Target, the VOC domain of the putative glyoxylase CFP32 from Mycobacterium tuberculosis: TLIWNELLTDKPDLALAFYEAVVGLTHSSMEIAAGQNYRVLKAGDAEVGGCMEPPMPGVPNHWHVYFAVDDADATAAKAAAAGGQVIAEPADIPSVGRFAVLSDPQGAIFSVLKP

Starting design, a 74-residue minibinder: SIRGPASGLAAPIYISIKYAIRNGDLEELEEFLEILEGMEFDDFEDEEDRRAARENKEFFIRILRREIERRRRQ

Folding the sequences together gives this model.
């Protein structure tokens, strides 16, 4: 199931104004360092995603999707067997769960998470 | 919650760490470590989210420090 959507963009303020005007997403901001904010995206009162600048240079603007799965290791194996790739092997992230980054056979990148 | 601010923030940081280890040089890793070390989570309203964000931060810092130390030994 699709559970979170992350917008990585070099211009968060401009991007979020666009998405508010076009699809009605609102947000709240949380300062996480001097001059750096993490923005939680909202559809009404529901938190549906996040937005931040990429921490590393050279990352193009994009949406990153996350799917909840029953077993991240099994899902990564299934993806590889089906012609996809495992970009980041399953690993336990504290307070989040078991997380992996995969790609489909055409190169679209996504993540899977078991809480 | 997997959809809370702490969980939402953790994923892109982890992906960026993996990217930086794969593609970055030592100076870039050290700069990323400084960014992580400077993060604060006082603006998170929920105490559980603040605790989780701090735990995630320490985990990520350990990963970067381990890799930086490994490269310094080469």
């Amino acid at each position: 199931t699709l559970i979170w959507n992350e917008l990585l963009t070099d211009k968060p303020d401009l991007a979020l104004a666009f998405y508010e005007a076009v699809v009605g997403l609102t947000h709240s901001s949380m300062e996480i360092a001097a001059g750096q904010n993490y923005r939680v995206l909202k559809a009404g009162d529901a938190e549906v995603g996040g937005c931040m600048e990429p921490p590393m240079p050279g990352v193009p603007n994009h949406w990153h999707v996350y799917f909840a799965v029953d077993d991240a290791d099994a899902t990564a194996a299934k993806a590889a067997a089906a012609g996809g790739q495992v970009i980041a092997e399953p690993a336990d992230i504290p307070s989040v769960g078991r997380f992996a980054v995969l790609s489909d056979p055409q190169g679209a990148i996504f993540s899977v998470l078991k809480p | 919650s997997i959809r809370g601010p702490a969980s939402g923030l953790a994923a892109p940081i982890y992906i960026s760490i993996k990217y930086a280890i794969r593609n970055g040089d030592l100076e870039e890793l050290e700069e990323f470590l400084e960014i992580l070390e400077g993060m604060e989570f006082d603006d998170f309203e929920d105490e559980e989210d603040r605790r989780a964000a701090r735990e995630n931060k320490e985990f990520f810092i350990r990963i970067l420090r381990r890799e930086i130390e490994r490269r310094r030994r080469q």

The site was a largely nonpolar stretch of target strands bordered by loops. Binder helix 1 lay across the strands, against target Y38, M52, H64, Y66 and F99. Helix 2 met target P55 and M56, helix 3 met target I93 to S95, and the binder loop between those two helices ran alongside target M30 to I32. All structures and binding outcomes here were computed with a model, not measured.

The first variant was F44M+F60L, which was predicted to be highly detrimental to binding. In the starting design, binder F44 rested on target M30 and binder F60 on target I93. With both replaced, the binder could not be placed reliably on the target. Methionine and leucine are still hydrophobic, so the shape of one or both rings may have mattered. The starting design remained the running best.

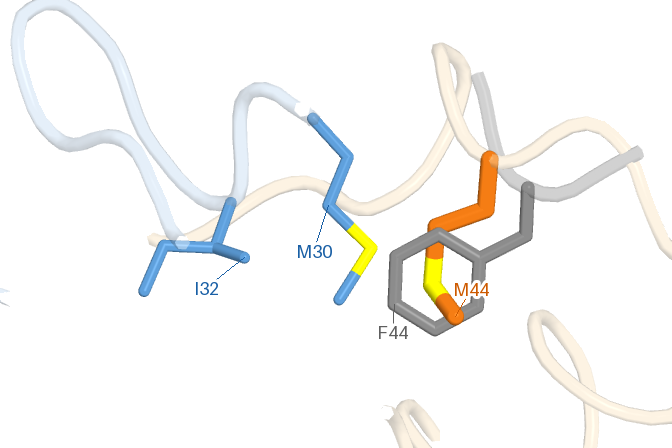
Binder F44M beside target M30 and I32, with the old side chain in gray, the new one in orange and target residues in blue. Throughout, dashed lines are the polar contacts of just the one model drawn; only those that persist from model to model count as bonds in the text.

Given R3K+F59A, the binder was expected to bind worse, and the pair was dropped. Binder R3 had no consistent partner, whereas F59 in helix 3 lay against target P94. The variant had no dependable bound structure. Loss of the aromatic ring against proline seemed the likelier cause, although the two substitutions were not separated.

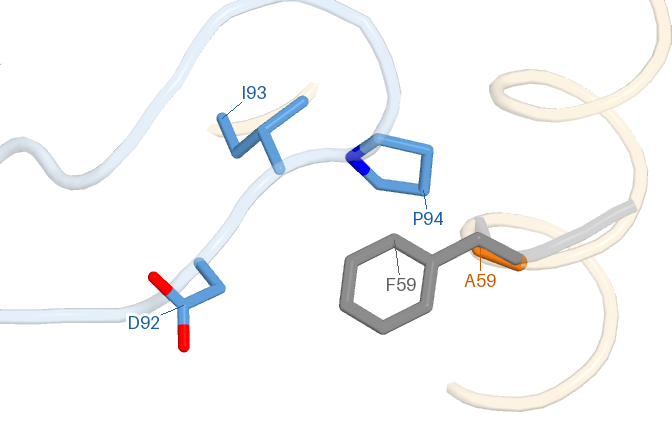
Binder F59A with target D92, I93 and P94.

The S7M+A11M substitutions greatly enhanced predicted affinity. Both sat in helix 1. Binder S7 had only grazed target S95 and V96, while M7 settled against V96 and P115. Binder M11 kept the alanine's contacts with target Y66 and F99 and also reached W4 and V96. Elsewhere, binder D43 was no longer close to the like-charged target E31, and binder E55 lost its hydrogen bond to target S95.

The long, flexible methionines probably filled nonpolar space that the small residues had left empty, though the share of each was unknown. This variant became the running best.

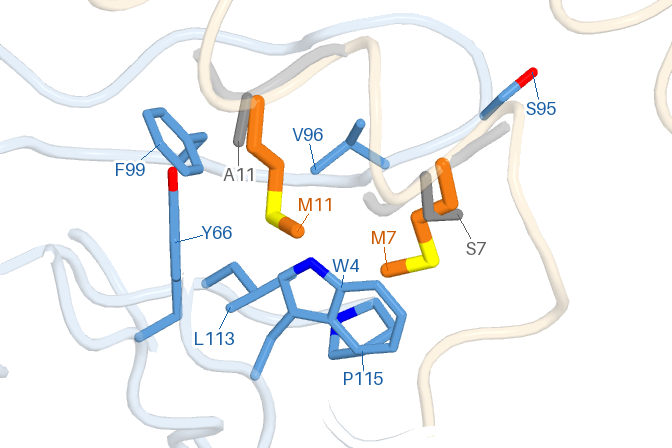
Binder S7M and A11M among target W4, Y66, V96, F99 and P115.

For modelled binding, P5I+Y14F+F59Y was strongly detrimental. In the running best, binder P5 touched target M30, binder Y14 lay on target I93 and F99, and binder F59 on target I93 and P94. The variant removed a rigid proline from helix 1, took a hydroxyl off one ring and added one to another. It gave no trustworthy complex from which to tell these effects apart, and was discarded.

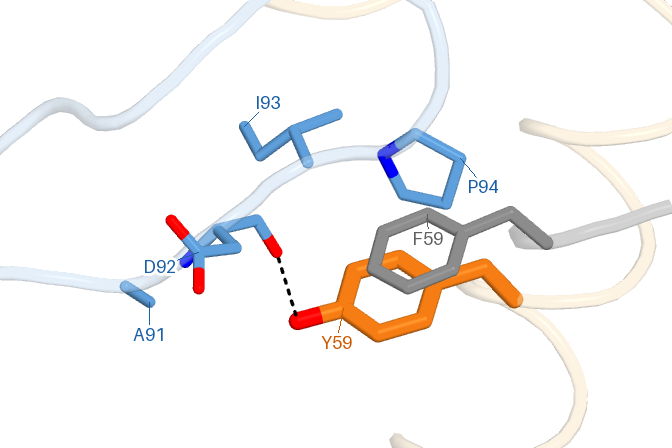
Binder F59Y next to target A91, D92, I93 and P94.

With F32Y+I35V+E55V, the binder was predicted to bind less well. Binder Y32 met target P55 and M56 as the phenylalanine had, and binder V55 kept the glutamate's contact with target P94. Binder I35 had skimmed target Q36 and P55, while the shorter valine skimmed only Q36. Near the N-terminus, binder R3 gained target I3 and binder I2 lost target W4. These small shifts did not clearly explain the decline, and none of the substitutions was kept.

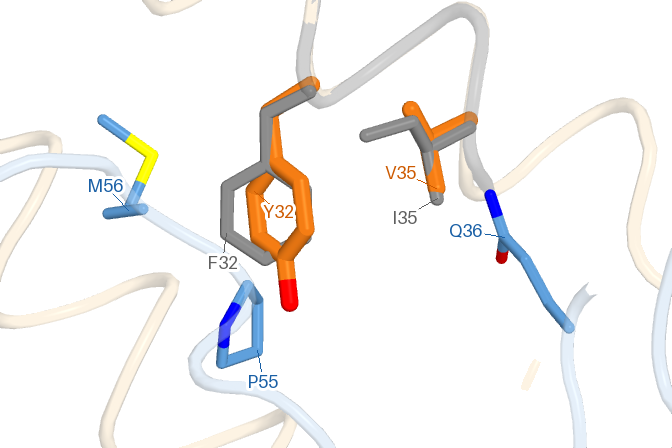
Binder F32Y and I35V with target Q36, P55 and M56.

The E28I substitution was about neutral with respect to computed affinity. Either side chain at this helix 2 position touched target M56, while binder Y19 lost its contacts with target M56 and V59 in the variant. A more hydrophobic neighbor for the methionine brought no evident net gain, so E28 stayed.

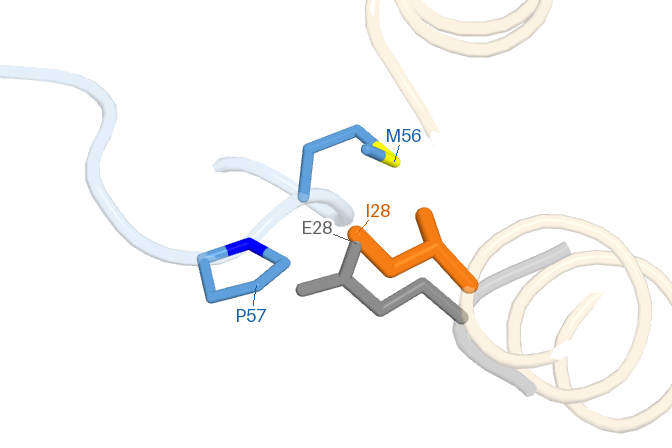
Binder E28I beside target M56 and P57.

As far as predicted binding went, F32Y alone was detrimental. Binder F32 had covered target P55 and M56, but the tyrosine held only P55. Binder K18 lost target A88, binder Y19 lost target V59, and the N-terminal contacts rearranged, with binder R3 hydrogen bonding to the backbone of target I3. The earlier Y32 variant had kept M56 and still declined, so a hydroxyl ill suited to this nonpolar patch was a more consistent explanation than that lost contact. F32 was retained.

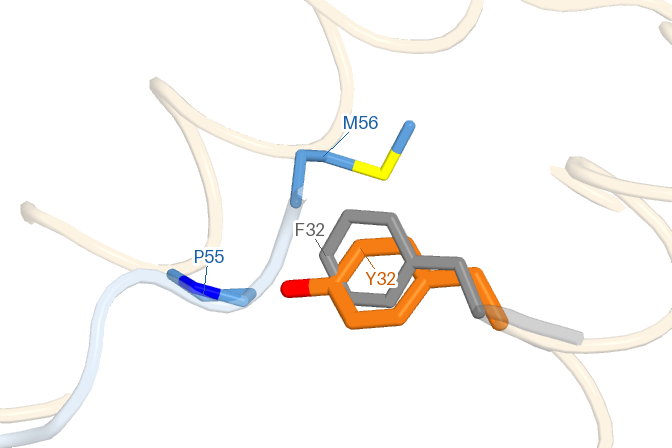
Binder F32Y with target P55 and M56.

Given N56V, the binder was expected to bind far worse. Binder N56 in helix 3 had formed a hydrogen bond to target S95, which a valine side chain cannot make, and V56 only brushed target I93 and V96. The binder also shifted on the target, losing the backbone hydrogen bond from its G8 to target Y38 and the contact of its L9 with target I32. The asparagine therefore appeared to help set the position of the whole binder, and it was kept.

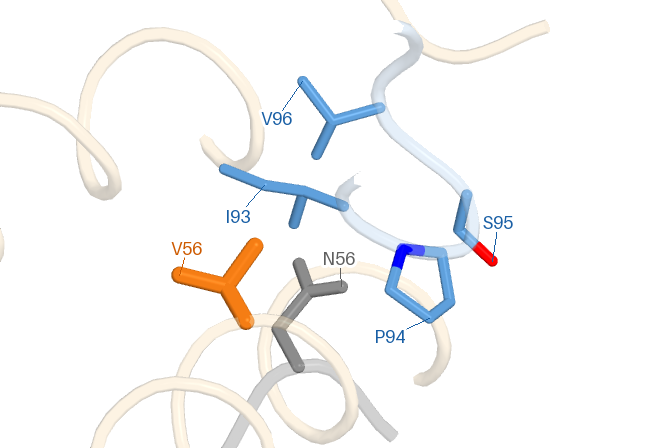
Binder N56V near target I93, P94, S95 and V96.

The I15Q substitution left predicted affinity essentially unchanged. Binder I15 in helix 1 sat against target H64, Y66 and F99, and the glutamine against H64 and V101. Contacts of binder L9 with target I32 and binder E55 with target P94 also lapsed. Glutamine's methylene groups may have replaced enough of the isoleucine's packing to make a polar tip tolerable. The running best did not change.

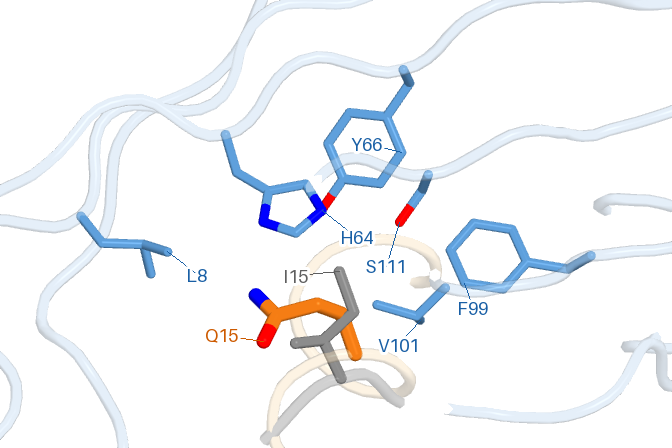
Binder I15Q among target H64, Y66, F99 and V101.

In terms of computed binding, I35F was slightly beneficial. Where binder I35 in helix 2 had scarcely reached target Q36 and P55, the phenylalanine made full contact with both. The larger ring plausibly closed a gap, while the loss of contact between binder M39 and target I32 may have limited the gain. I35F joined S7M+A11M in the running best.

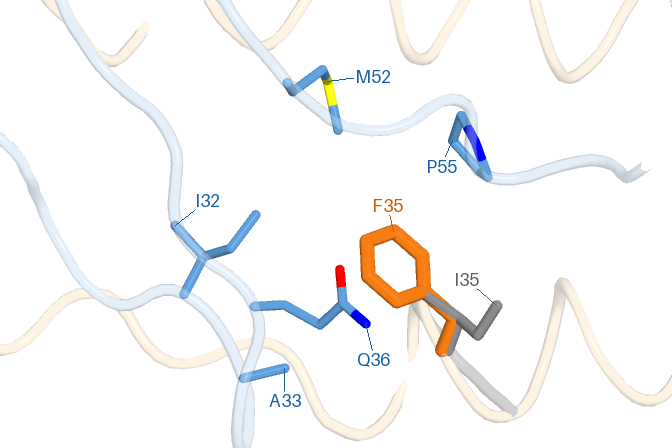
Binder I35F with target I32, Q36, M52 and P55.

Carrying R3K+I15Q, the binder was predicted to bind much as before. Neither arginine nor lysine at binder position 3 engaged the target consistently. Binder Q15 kept target H64 and F99 but gave up Y66 and V101, while binder E28 gained target P57 and binder D43 gained packing against target E31. Glutamine was again tolerated without advantage, and the pair was not adopted.

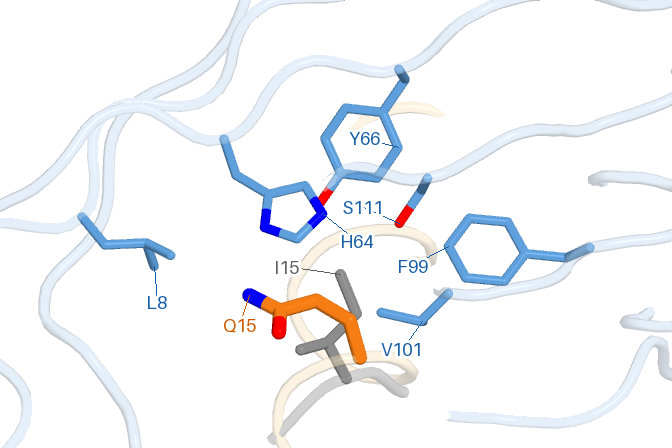
Binder I15Q shown with target H64, Y66, F99, V101 and S111.

The Y19L substitution was roughly neutral for modelled affinity. Binder Y19, late in helix 1, had leaned on target M56 and V59, which the leucine only just reached. Binder E28 also lost target M56, and binder D43 moved near the like charge of target E31. That these changes cost so little suggested the ring's contacts were peripheral. The running best stood.

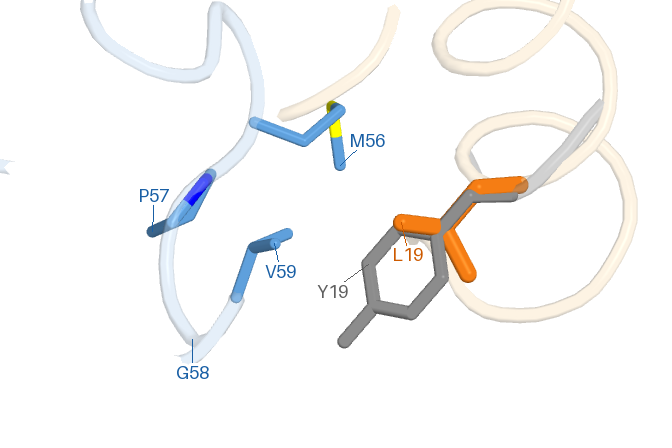
Binder Y19L beside target M56, P57, G58 and V59.

For predicted binding, E28T was detrimental and was not kept. Threonine touched target M56, as glutamate had. Farther off, binder Y19 lost target V59 and binder E55 lost target P94, while binder M7 gained target S95 and binder D43 gained packing against target E31. The contacts gave no clear explanation. Neither lost charge nor beta-branching seemed sufficient, since E28I shared both and had been neutral.

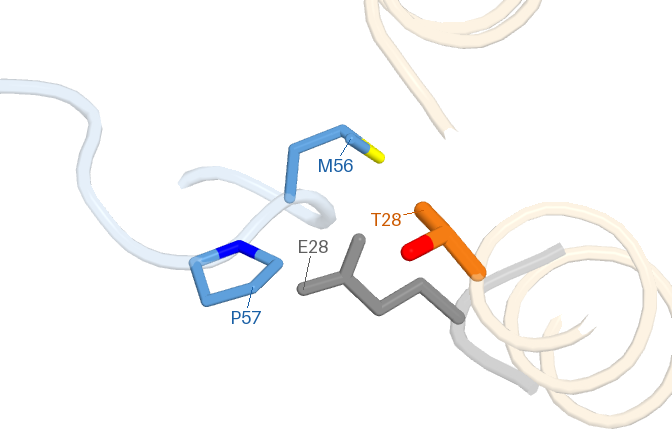
Binder E28T next to target M56 and P57.

Given R3K+S16A, the binder was expected to bind about the same. Binder position 3 still had no stable partner, and A16 in helix 1 met target P55 as the serine had, suggesting that the hydroxyl was dispensable. Among other shifts, binder I2 gained target L113, binder E28 lost target M56 and binder F35 lost target Q36. Neither substitution was carried forward.

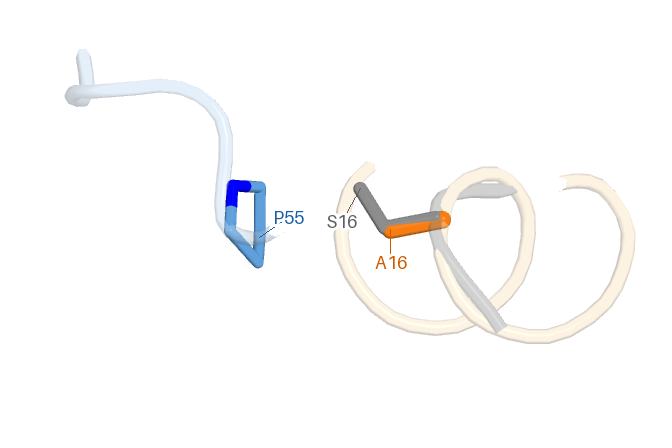
Binder S16A with target P55.

The G8A+N23F+E28S substitutions slightly enhanced computed affinity. Binder G8 had made a backbone hydrogen bond to target Y38, whereas A8 nestled against the rings of target W4 and Y38. Binder position 23 had no lasting target contact before or after, and binder S28 still touched target M56. Nearby, binder M7 gained target S95, binder N56 took over from E55 against target P94, and binder F59 lost target I93.

Alanine adds a methyl group and favors a helix more than glycine does, which offered one possible explanation, but no variant isolated it. All three substitutions entered the running best.

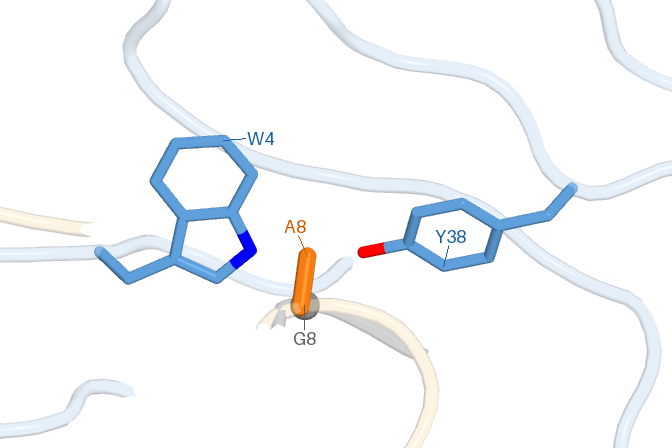
Binder G8A with target W4 and Y38.

As far as modelled binding went, G24M was neutral. The glycine, in the binder loop after helix 1, had made only glancing contact with target M56, and the methionine lay firmly against it. Binder S16 also gained M56, and binder R22 hydrogen bonded to the backbone of target I87. However, binder Y19 and A20 both lost M56, and Y19 lost target V59. Contacts seemed to have been traded more than added, and G24 stayed.

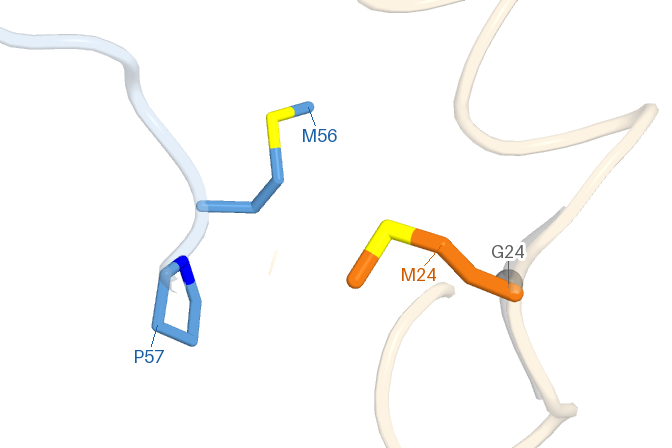
Binder G24M beside target M56 and P57.

With Y14M+M39Y+E40W, the binder was predicted to bind much worse. Binder Y14 had rested on target I93 and F99. In the binder loop, M39 had lightly touched target I32 and A33, and E40 had shared a backbone hydrogen bond with I32. No reliable arrangement emerged for the variant, which was rejected. Losing the ring at 14 could have been responsible, as could bulky aromatics disturbing the loop's backbone pairing.

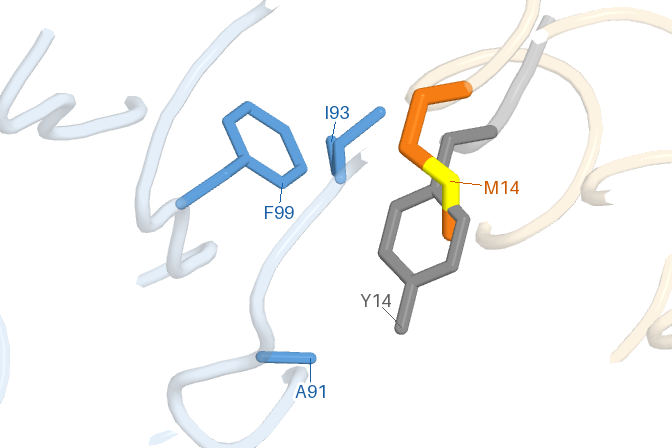
Binder Y14M with target A91, I93 and F99.

The Y14I+F35I substitutions sharply reduced predicted affinity and were dropped. They removed the binder rings that met target I93 and F99 and target Q36 and P55, respectively, and left the binding mode uncertain. Because F35I merely reversed a slight gain, suspicion fell mainly on Y14I, whose shorter, branched side chain may not have covered the same surface. It was not tested alone.

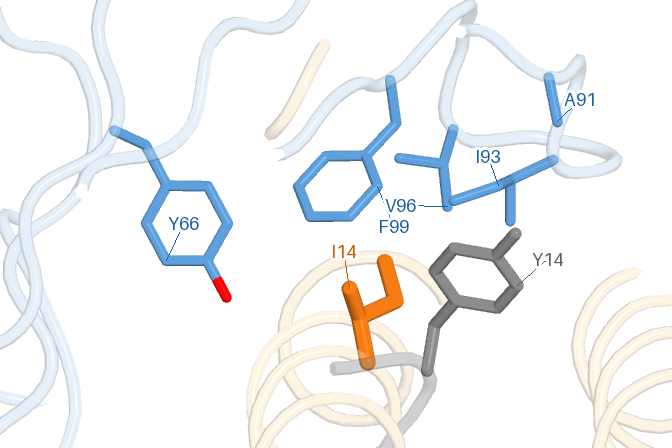
Binder Y14I among target Y66, I93, V96 and F99.

For computed binding, I2L+M11T+F32Y was highly detrimental. Binder position 2 moved from target W4 to target I3 and P115. Binder T11 kept target Y66, V96 and F99 and added a hydrogen bond to Y66, but no longer reached W4. Binder Y32 lost target M56, and binder M7 lost target S95 and P115. The new hydrogen bond apparently could not offset the thinner packing, although F32Y was already unfavorable alone and the blame could not be apportioned. The variant was discarded.

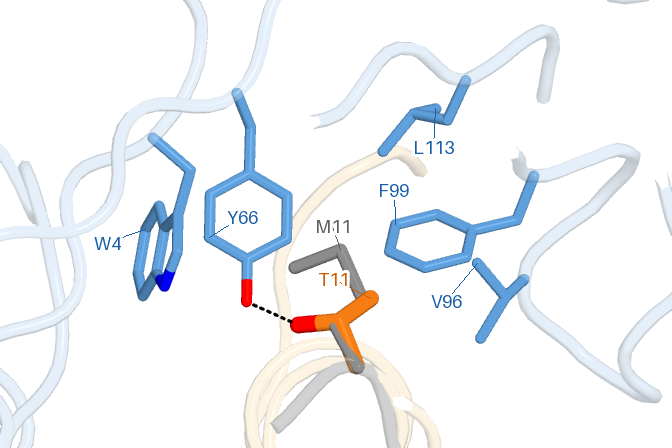
Binder M11T among target W4, Y66, V96, F99 and L113.

The best design overall carried S7M+G8A+A11M+N23F+E28S+I35F. It had a confidently modelled interface and was predicted to bind far better than the starting design.

Final sequence: SIRGPAMALAMPIYISIKYAIRFGDLESLEEFLEFLEGMEFDDFEDEEDRRAARENKEFFIRILRREIERRRRQ

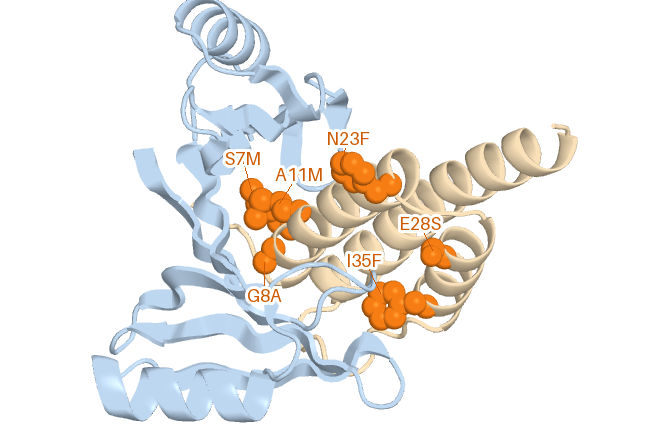
The whole final complex, with the target in pale blue, the binder in pale orange and side chains that differ from the start as orange spheres.

Above all, the predictions favored a helix 1 that filled the nonpolar surface around target W4, Y66, V96 and F99. Methionines at binder positions 7 and 11, introduced together, gave the large gain. Smaller gains came from phenylalanine at 35, against target Q36 and P55, and from the group that included alanine at 8. The predictions also favored keeping binder F32 on target P55 and M56, and binder N56 as a hydrogen-bonding partner for target S95. Aromatic rings at binder 14, 44, 59 and 60 and the backbone pairing of binder E40 with target I32 looked worth preserving, though that evidence came only from combined substitutions.

The changes to avoid in the binder, by these predictions, were tyrosine at 32, valine at 56, threonine at 28 and, less certainly, a short polar residue at 11 or any replacement of Y14. Binder positions 3, 15, 16, 19 and 24 could accept the substitutions tried, and extra hydrophobic bulk at 24 or 28, facing target M56, brought no predicted benefit.